# Fitting a helical minibinder to a BED-type domain

The chemical problem at this site is its mixed surface. Small nonpolar side chains and exposed backbone lie beside charged residues, so a binder must cover the former while leaving the latter with water or a suitable partner. The target is a BED-type domain-containing protein from Bilateria, and the binder is a 79-residue minibinder.

Target sequence: MPPKRKYDSDYIKFGFTSIEVNKEIRPQCVICAAVLSNEALKPAKLARHLKTNHGNVSDRPPEFFAGKLET

Starting binder: MSRLERRILRLERQIRRLQVRIQRVVPMLHAAEDANERAPSGASARRVARLRRQYNRLVARADRIDRRLDRVEAALAAQ

Modelled complex:
């Protein structure tokens, strides 16, 4: 079984925070609340979600997404 | 539009539908867990178990579709 990926706080730049449900860490989008797989805890996958689903804000700085998390 | 591109669109729609359901279940499950911790009972434990099973089924389906999406995208890129 492959090792579980960990969240990197730098991933907020892609608009993702982490959640833990049933003892598993998964990325959660701060814009639409989508919960992706643990295997998606990697830059290429998170960036694709942002570009594909939220292209209108895909070039915003990390502070924009961190602000979404706090509100 | 190619056959592979049509398949990608269908898989993306399926994932989006599952995400709507998952995002609704997560707060219900957390609330049920909190309630069961605060006031444990047979009923509250059964509610937690039902919501955990629902969550696990939804994320397992979404994960399978996402892996299929990766394969179809790789096949399209190889053309």
């Amino acid at each position: 079984m492959p090792p579980k990926r960990k969240y990197d706080s730098d991933y907020i730049k892609f608009g993702f925070t982490s959640i833990e449900v049933n003892k598993e860490i998964r990325p959660q989008c701060v814009i639409c609340a989508a919960v992706l797989s643990n295997e998606a805890l990697k830059p290429a996958k998170l960036a694709r979600h942002l570009k594909t689903n939220h292209g209108n804000v895909s070039d915003r700085p990390p502070e924009f997404f961190a602000g979404k998390l706090e509100t | 539009m190619s056959r592979l591109e049509r398949r990608i669109l269908r898989l993306e729609r399926q994932i989006r539908r599952l995400q709507v359901r998952i995002q609704r279940v997560v707060p219900m499950l957390h609330a049920a867990e909190d309630a069961n911790e605060r006031a444990p009972s047979g009923a509250s434990a059964r509610r937690v178990a039902r919501l955990r099973r629902q969550y696990n089924r939804l994320v397992a389906r979404a994960d399978r579709i996402d892996r299929r999406l990766d394969r179809v995208e790789a096949a399209l890129a190889a053309q």

All structures and binding effects here are computed, with no experimental measurements behind them. Each trial is compared with the parent sequence, meaning the best design so far.

## Helix 1 and the loop around target Val35

If you make Q19E in the starting binder, predicted binding goes down. Binder Gln19, on helix 1, packs against target Ala34 and Val35 and hydrogen-bonds to the Val35 backbone. Glu19 gives up these contacts and rests against target Leu36. Glutamate lacks the amide's hydrogen-bond donor and is costly to shield from water, which may explain the loss.

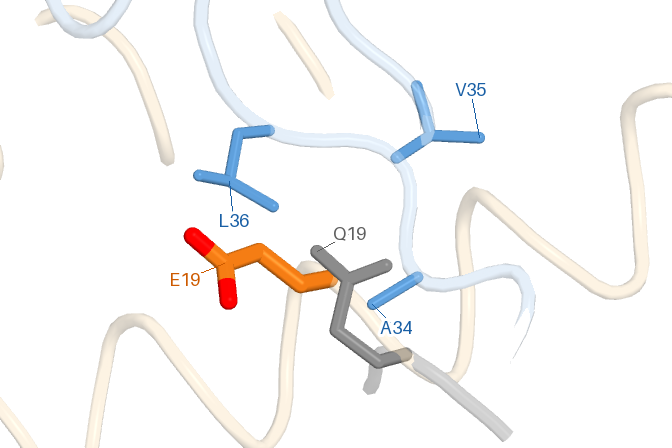
Q19E beside target Ala34, Val35 and Leu36, with the old side chain gray, the new one orange and the target's residues blue. Throughout, dashed lines are the polar contacts of just the one model drawn; a bond that most other predictions lack is treated as absent in the text.

Introduced into this binder, Q19V is a large predicted setback, and no reliable binding arrangement emerges. Valine is short, branched and nonpolar. Taken with Q19E, this suggests that the loop suits glutamine's combination of reach and neutral polarity.

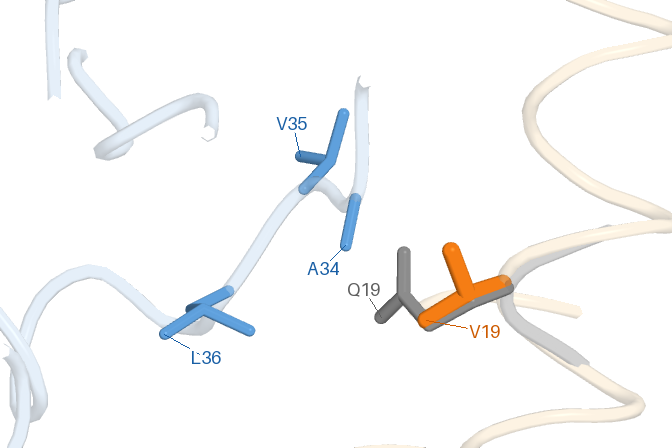
Q19V laid onto the earlier design's pose, near target Ala34, Val35 and Leu36.

## Polar contacts on helix 2

Swapped into the parent sequence, N56P severely impairs predicted binding, leaving the binder's placement uncertain. Binder Asn56 hydrogen-bonds to Asn22 in a target loop. Proline cannot replace that bond and also tends to distort helices, so either effect could be responsible.

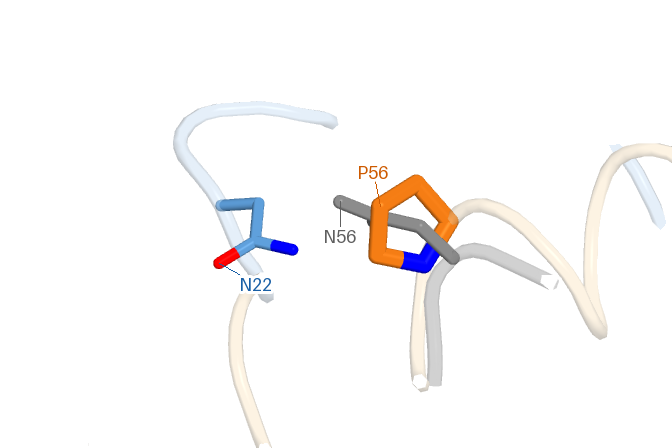
N56P laid onto the earlier design's pose, near target Asn22.

D66N is likely to be highly detrimental to binding, and the complex can no longer be modelled with confidence. Binder Asp66 forms a salt bridge with Lys45 on a target helix. Asparagine keeps the shape but removes the charge, which points to a role for the carboxylate in this parent sequence.

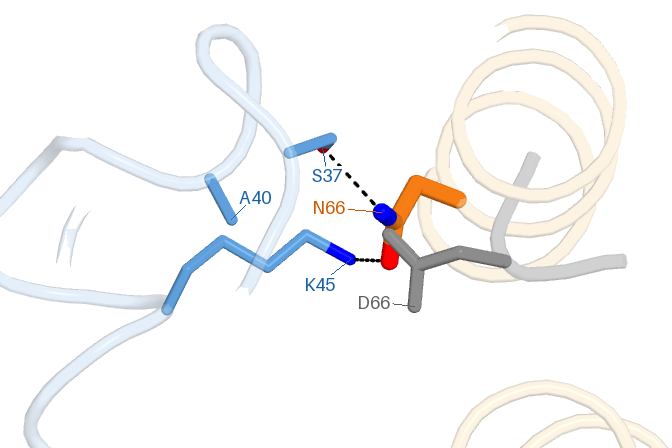
D66N with target Ser37, Ala40 and Lys45.

When introduced into this binder, D66Y sharply impairs predicted binding. Tyr66 lies against target Glu39 and Ala40, but the salt bridge to Lys45 is gone, as is binder Gln19's bond to the Val35 backbone. The new packing and some hydrogen bonds gained elsewhere apparently fail to compensate.

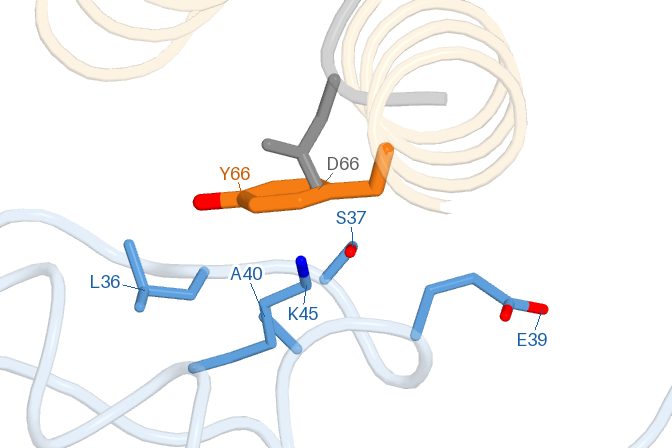
D66Y with target Leu36, Ser37, Glu39, Ala40 and Lys45.

## Around target Val21, Ala33 and Lys45

With V26A, the binder's predicted affinity falls steeply and no dependable pose remains. Binder Val26, on helix 1, only grazes Val21 on a target strand. So light a contact hardly explains the size of the loss, though alanine may leave a gap in the surrounding packing.

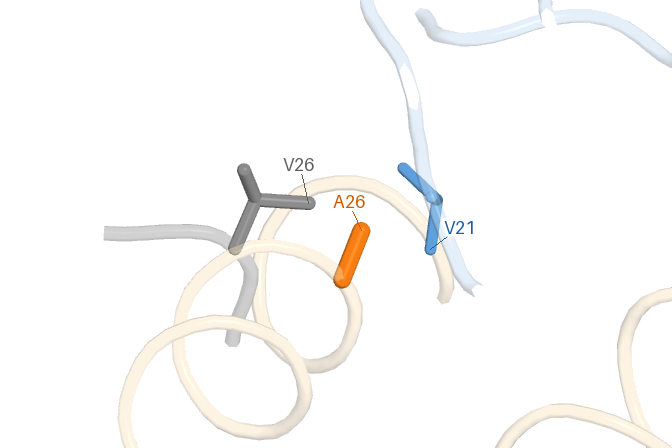
V26A beside target Val21.

If you make Q23E, predicted binding goes down sharply, with no convincing fit to the target. Binder Gln23, also on helix 1, rests on target Ala33. Glutamate is about the same size, so the likely problem is a negative charge against a loop that offers small nonpolar side chains and backbone carbonyls.

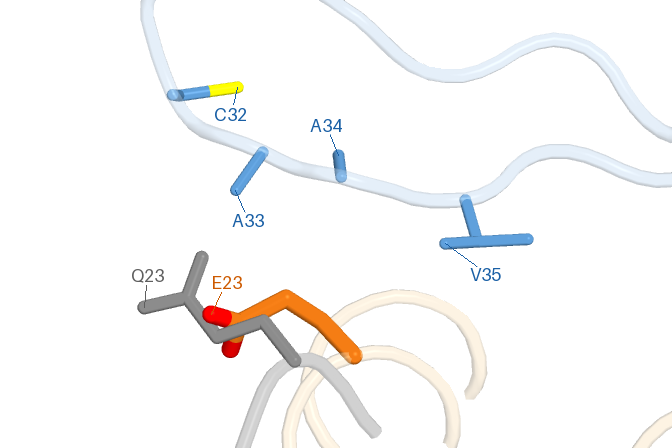
Q23E with target Cys32, Ala33, Ala34 and Val35.

Y55H is a major setback for predicted binding, and the binder's position becomes unclear. Binder Tyr55, on helix 2, packs its ring against target Val21. Histidine's smaller, more polar ring probably covers that valine less well.

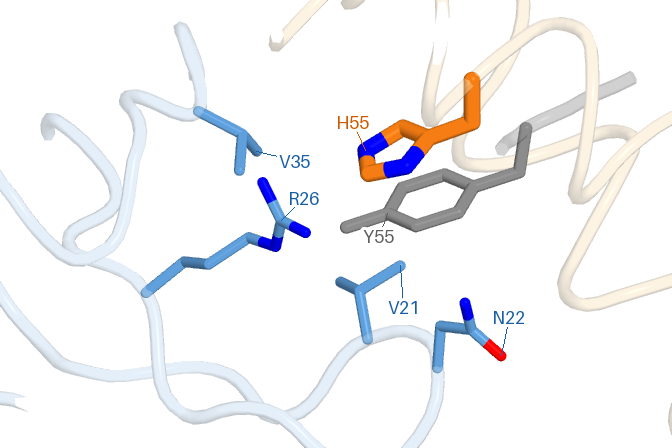
Y55H with target Val21, Asn22, Arg26 and Val35.

Swapped into the parent sequence, D66L greatly impairs predicted binding and yields no trustworthy complex. Leucine branches like aspartate but offers target Lys45 no polar partner. An amide, an aromatic ring and an aliphatic side chain have now all fared badly here, consistent with a preference for the acid.

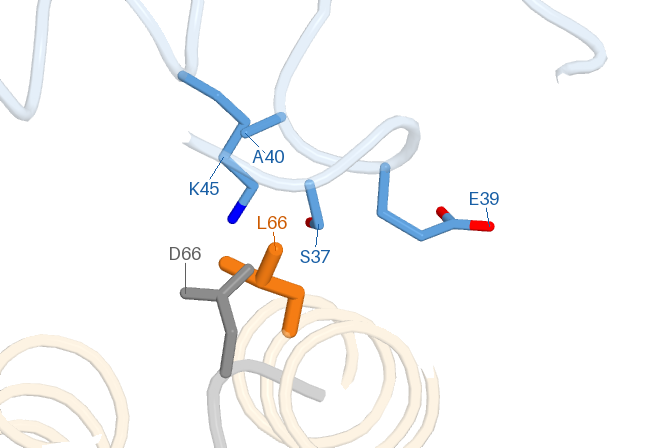
D66L with target Ser37, Glu39, Ala40 and Lys45.

Y55R is likely to be very detrimental to binding, again without a well-defined pose. Arginine replaces the ring on target Val21 with a flexible chain and brings positive charge near target Arg26. Both substitutions at position 55 suggest that a broad, largely nonpolar face matters.

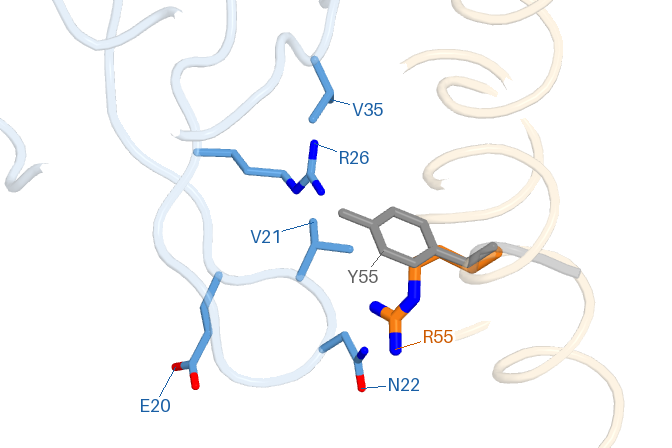
Y55R with target Glu20, Val21, Asn22, Arg26 and Val35.

## The middle of both helices

When introduced into this binder, A62L improves predicted binding. Binder Ala62, on helix 2, has no consistent target contact, whereas Leu62 just reaches target Val35. Neighboring binder Asp63 stops packing against target Ser37. The leucine may extend the nonpolar surface facing the loop, although the new contact is faint. A62L joins the parent sequence.

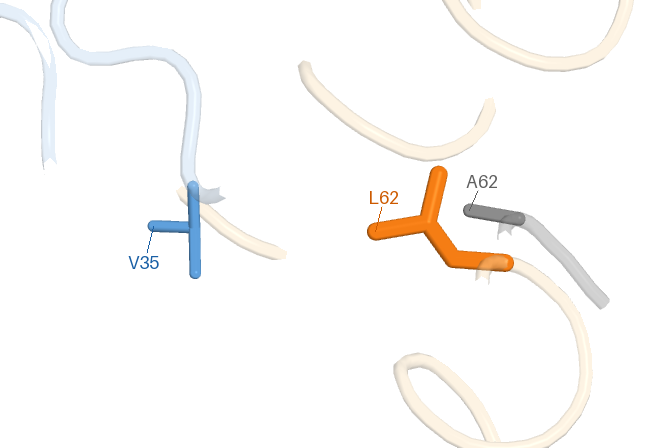
A62L beside target Val35.

With Q19E/V20L, predicted affinity falls. Glu19 again trades its contacts with target Ala34 and Val35 for Leu36, and binder Asp63 comes close to the like-charged target Glu24. Position 20, on helix 1, makes no lasting target contact as either valine or leucine. The result resembles Q19E alone, but does not isolate the effect of V20L. Neither substitution is kept from this trial.

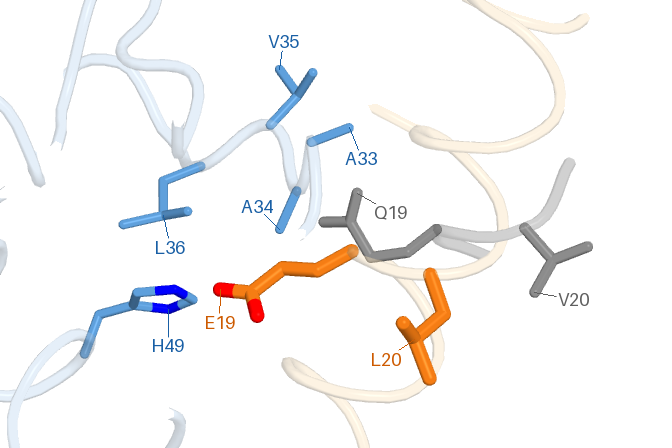
Q19E/V20L with target Ala33, Ala34, Val35, Leu36 and His49.

If you make V20L/V59S, predicted binding goes up. Leu20 still has no regular target contact. On helix 2, Val59 packs against target Arg26, which the smaller Ser59 only brushes. Elsewhere, binder Tyr55 gains a hydrogen bond to Arg26, binder Gln23 bonds to the target Cys32 backbone, and binder Val26 settles against target Val21, while binder Gln19 loses its hold on Val35.

Serine may give Arg26 room to meet the tyrosine, but the credit cannot be divided between the substitutions. Both enter the parent sequence.

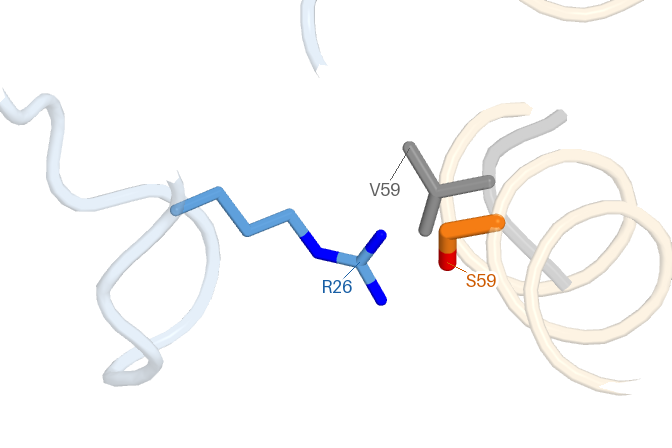
V59S beside target Arg26.

Introduced into this binder, Q23D/D66E is a large predicted setback, with no credible pose. In the parent sequence, binder Gln23 packs on target Ala33 and hydrogen-bonds to the backbone of Cys32 and Ala34. Binder Asp66 pairs with target Lys45 and bonds to Ser37, close to the like-charged Glu39.

Asp23 repeats the charge introduced by Q23E, while Glu66 keeps its charge but moves it outward. Either could be at fault, so this trial does not show whether position 66 accepts glutamate.

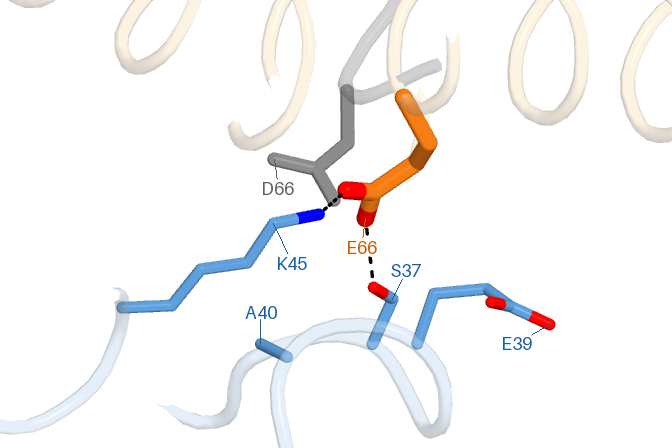
D66E with target Ser37, Glu39, Ala40 and Lys45.

Swapped into the parent sequence, I22M/V26I leaves predicted binding about the same. On helix 1, Met22 packs against target Val35 as Ile22 does. Ile26 keeps the contact with target Val21 and adds Val35, but binder Leu62 loses its packing on target Leu36. These nonpolar replacements seem tolerated together without a net gain, and the parent sequence is unchanged.

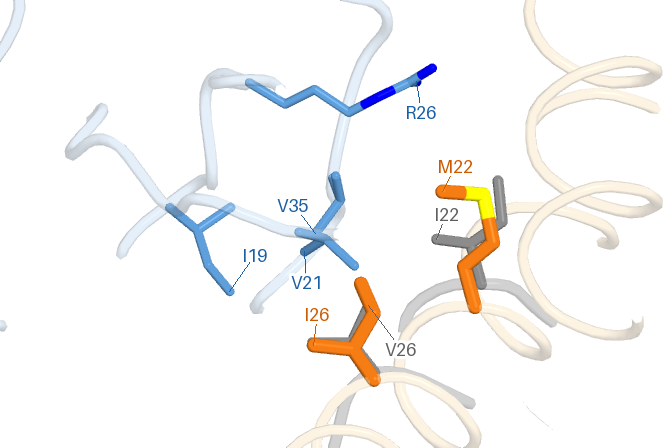
V26I and I22M with target Ile19, Val21, Arg26 and Val35.

Q23G is likely to be strongly beneficial for binding. Gln23's packing and hydrogen bonds disappear, and Gly23 only skims target Gln28, Ala33 and Val35. Binder Gln19, however, now packs against Val35 and Leu36 and forms a backbone-to-backbone hydrogen bond with Val35. Removing the side chain plausibly lets helix 1 sit closer to the loop, without the charge that glutamate or aspartate brings.

The gain comes despite lost packing between binder Val26 and target Val21, and lost salt bridges from binder Asp66 to target Lys45 and binder Arg67 to target Glu39. The Asp66 bridge is therefore not required in every arrangement. Q23G is carried forward.

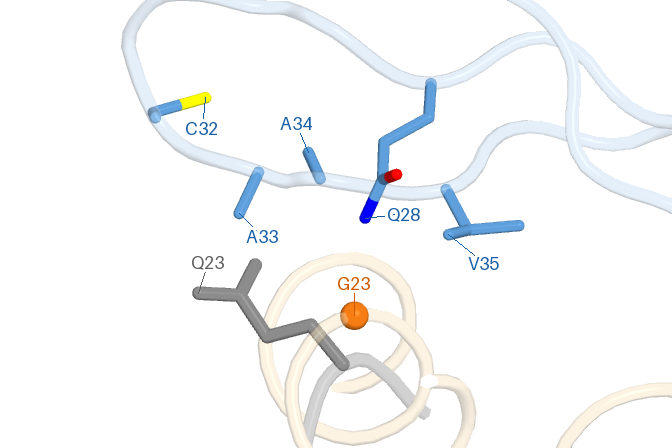
Q23G with target Gln28, Cys32, Ala33, Ala34 and Val35.

## The interface as a whole

The best design carries V20L/Q23G/V59S/A62L. It has a confidently modelled interface and is predicted to bind far better than the starting binder.

Final binder: MSRLERRILRLERQIRRLQLRIGRVVPMLHAAEDANERAPSGASARRVARLRRQYNRLSARLDRIDRRLDRVEAALAAQ

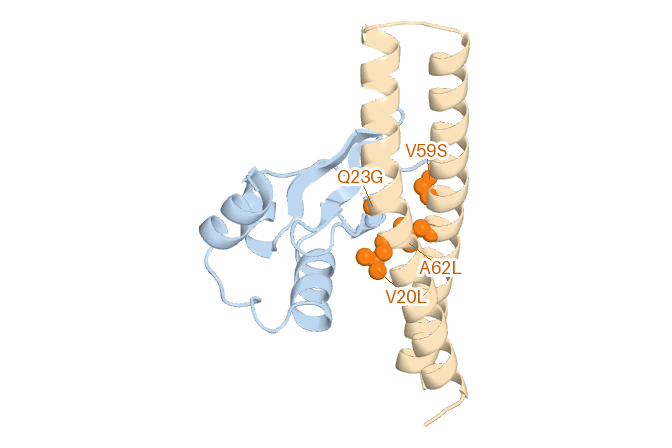
The whole final complex, with the target pale blue, the binder pale orange and the side chains that differ from the start as orange spheres.

The predictions favor a close, uncharged fit against the target loop from Cys32 to Leu36. On the binder, that means glutamine at 19, glycine at 23 and nonpolar side chains at 22 and 62. Leu20, favored together with Ser59, ends up against target Cys32 and Ala34. The target strand bearing Ile19 and Val21 is covered by binder Val26, Leu29 and Tyr55, whose hydroxyl can also engage target Arg26.

Around this core, the models favor matched polar partners: binder Asn56 for target Asn22, Asp63 for Arg26, Asp66 for Ser37, Asp70 for Lys45, and Glu12 and Glu73 for Arg48. Of these, only positions 56 and 66 were varied. The predictions argue against acids at 19 or 23, valine at 19, alanine at 26, histidine or arginine at 55, proline at 56, and neutral replacements for Asp66.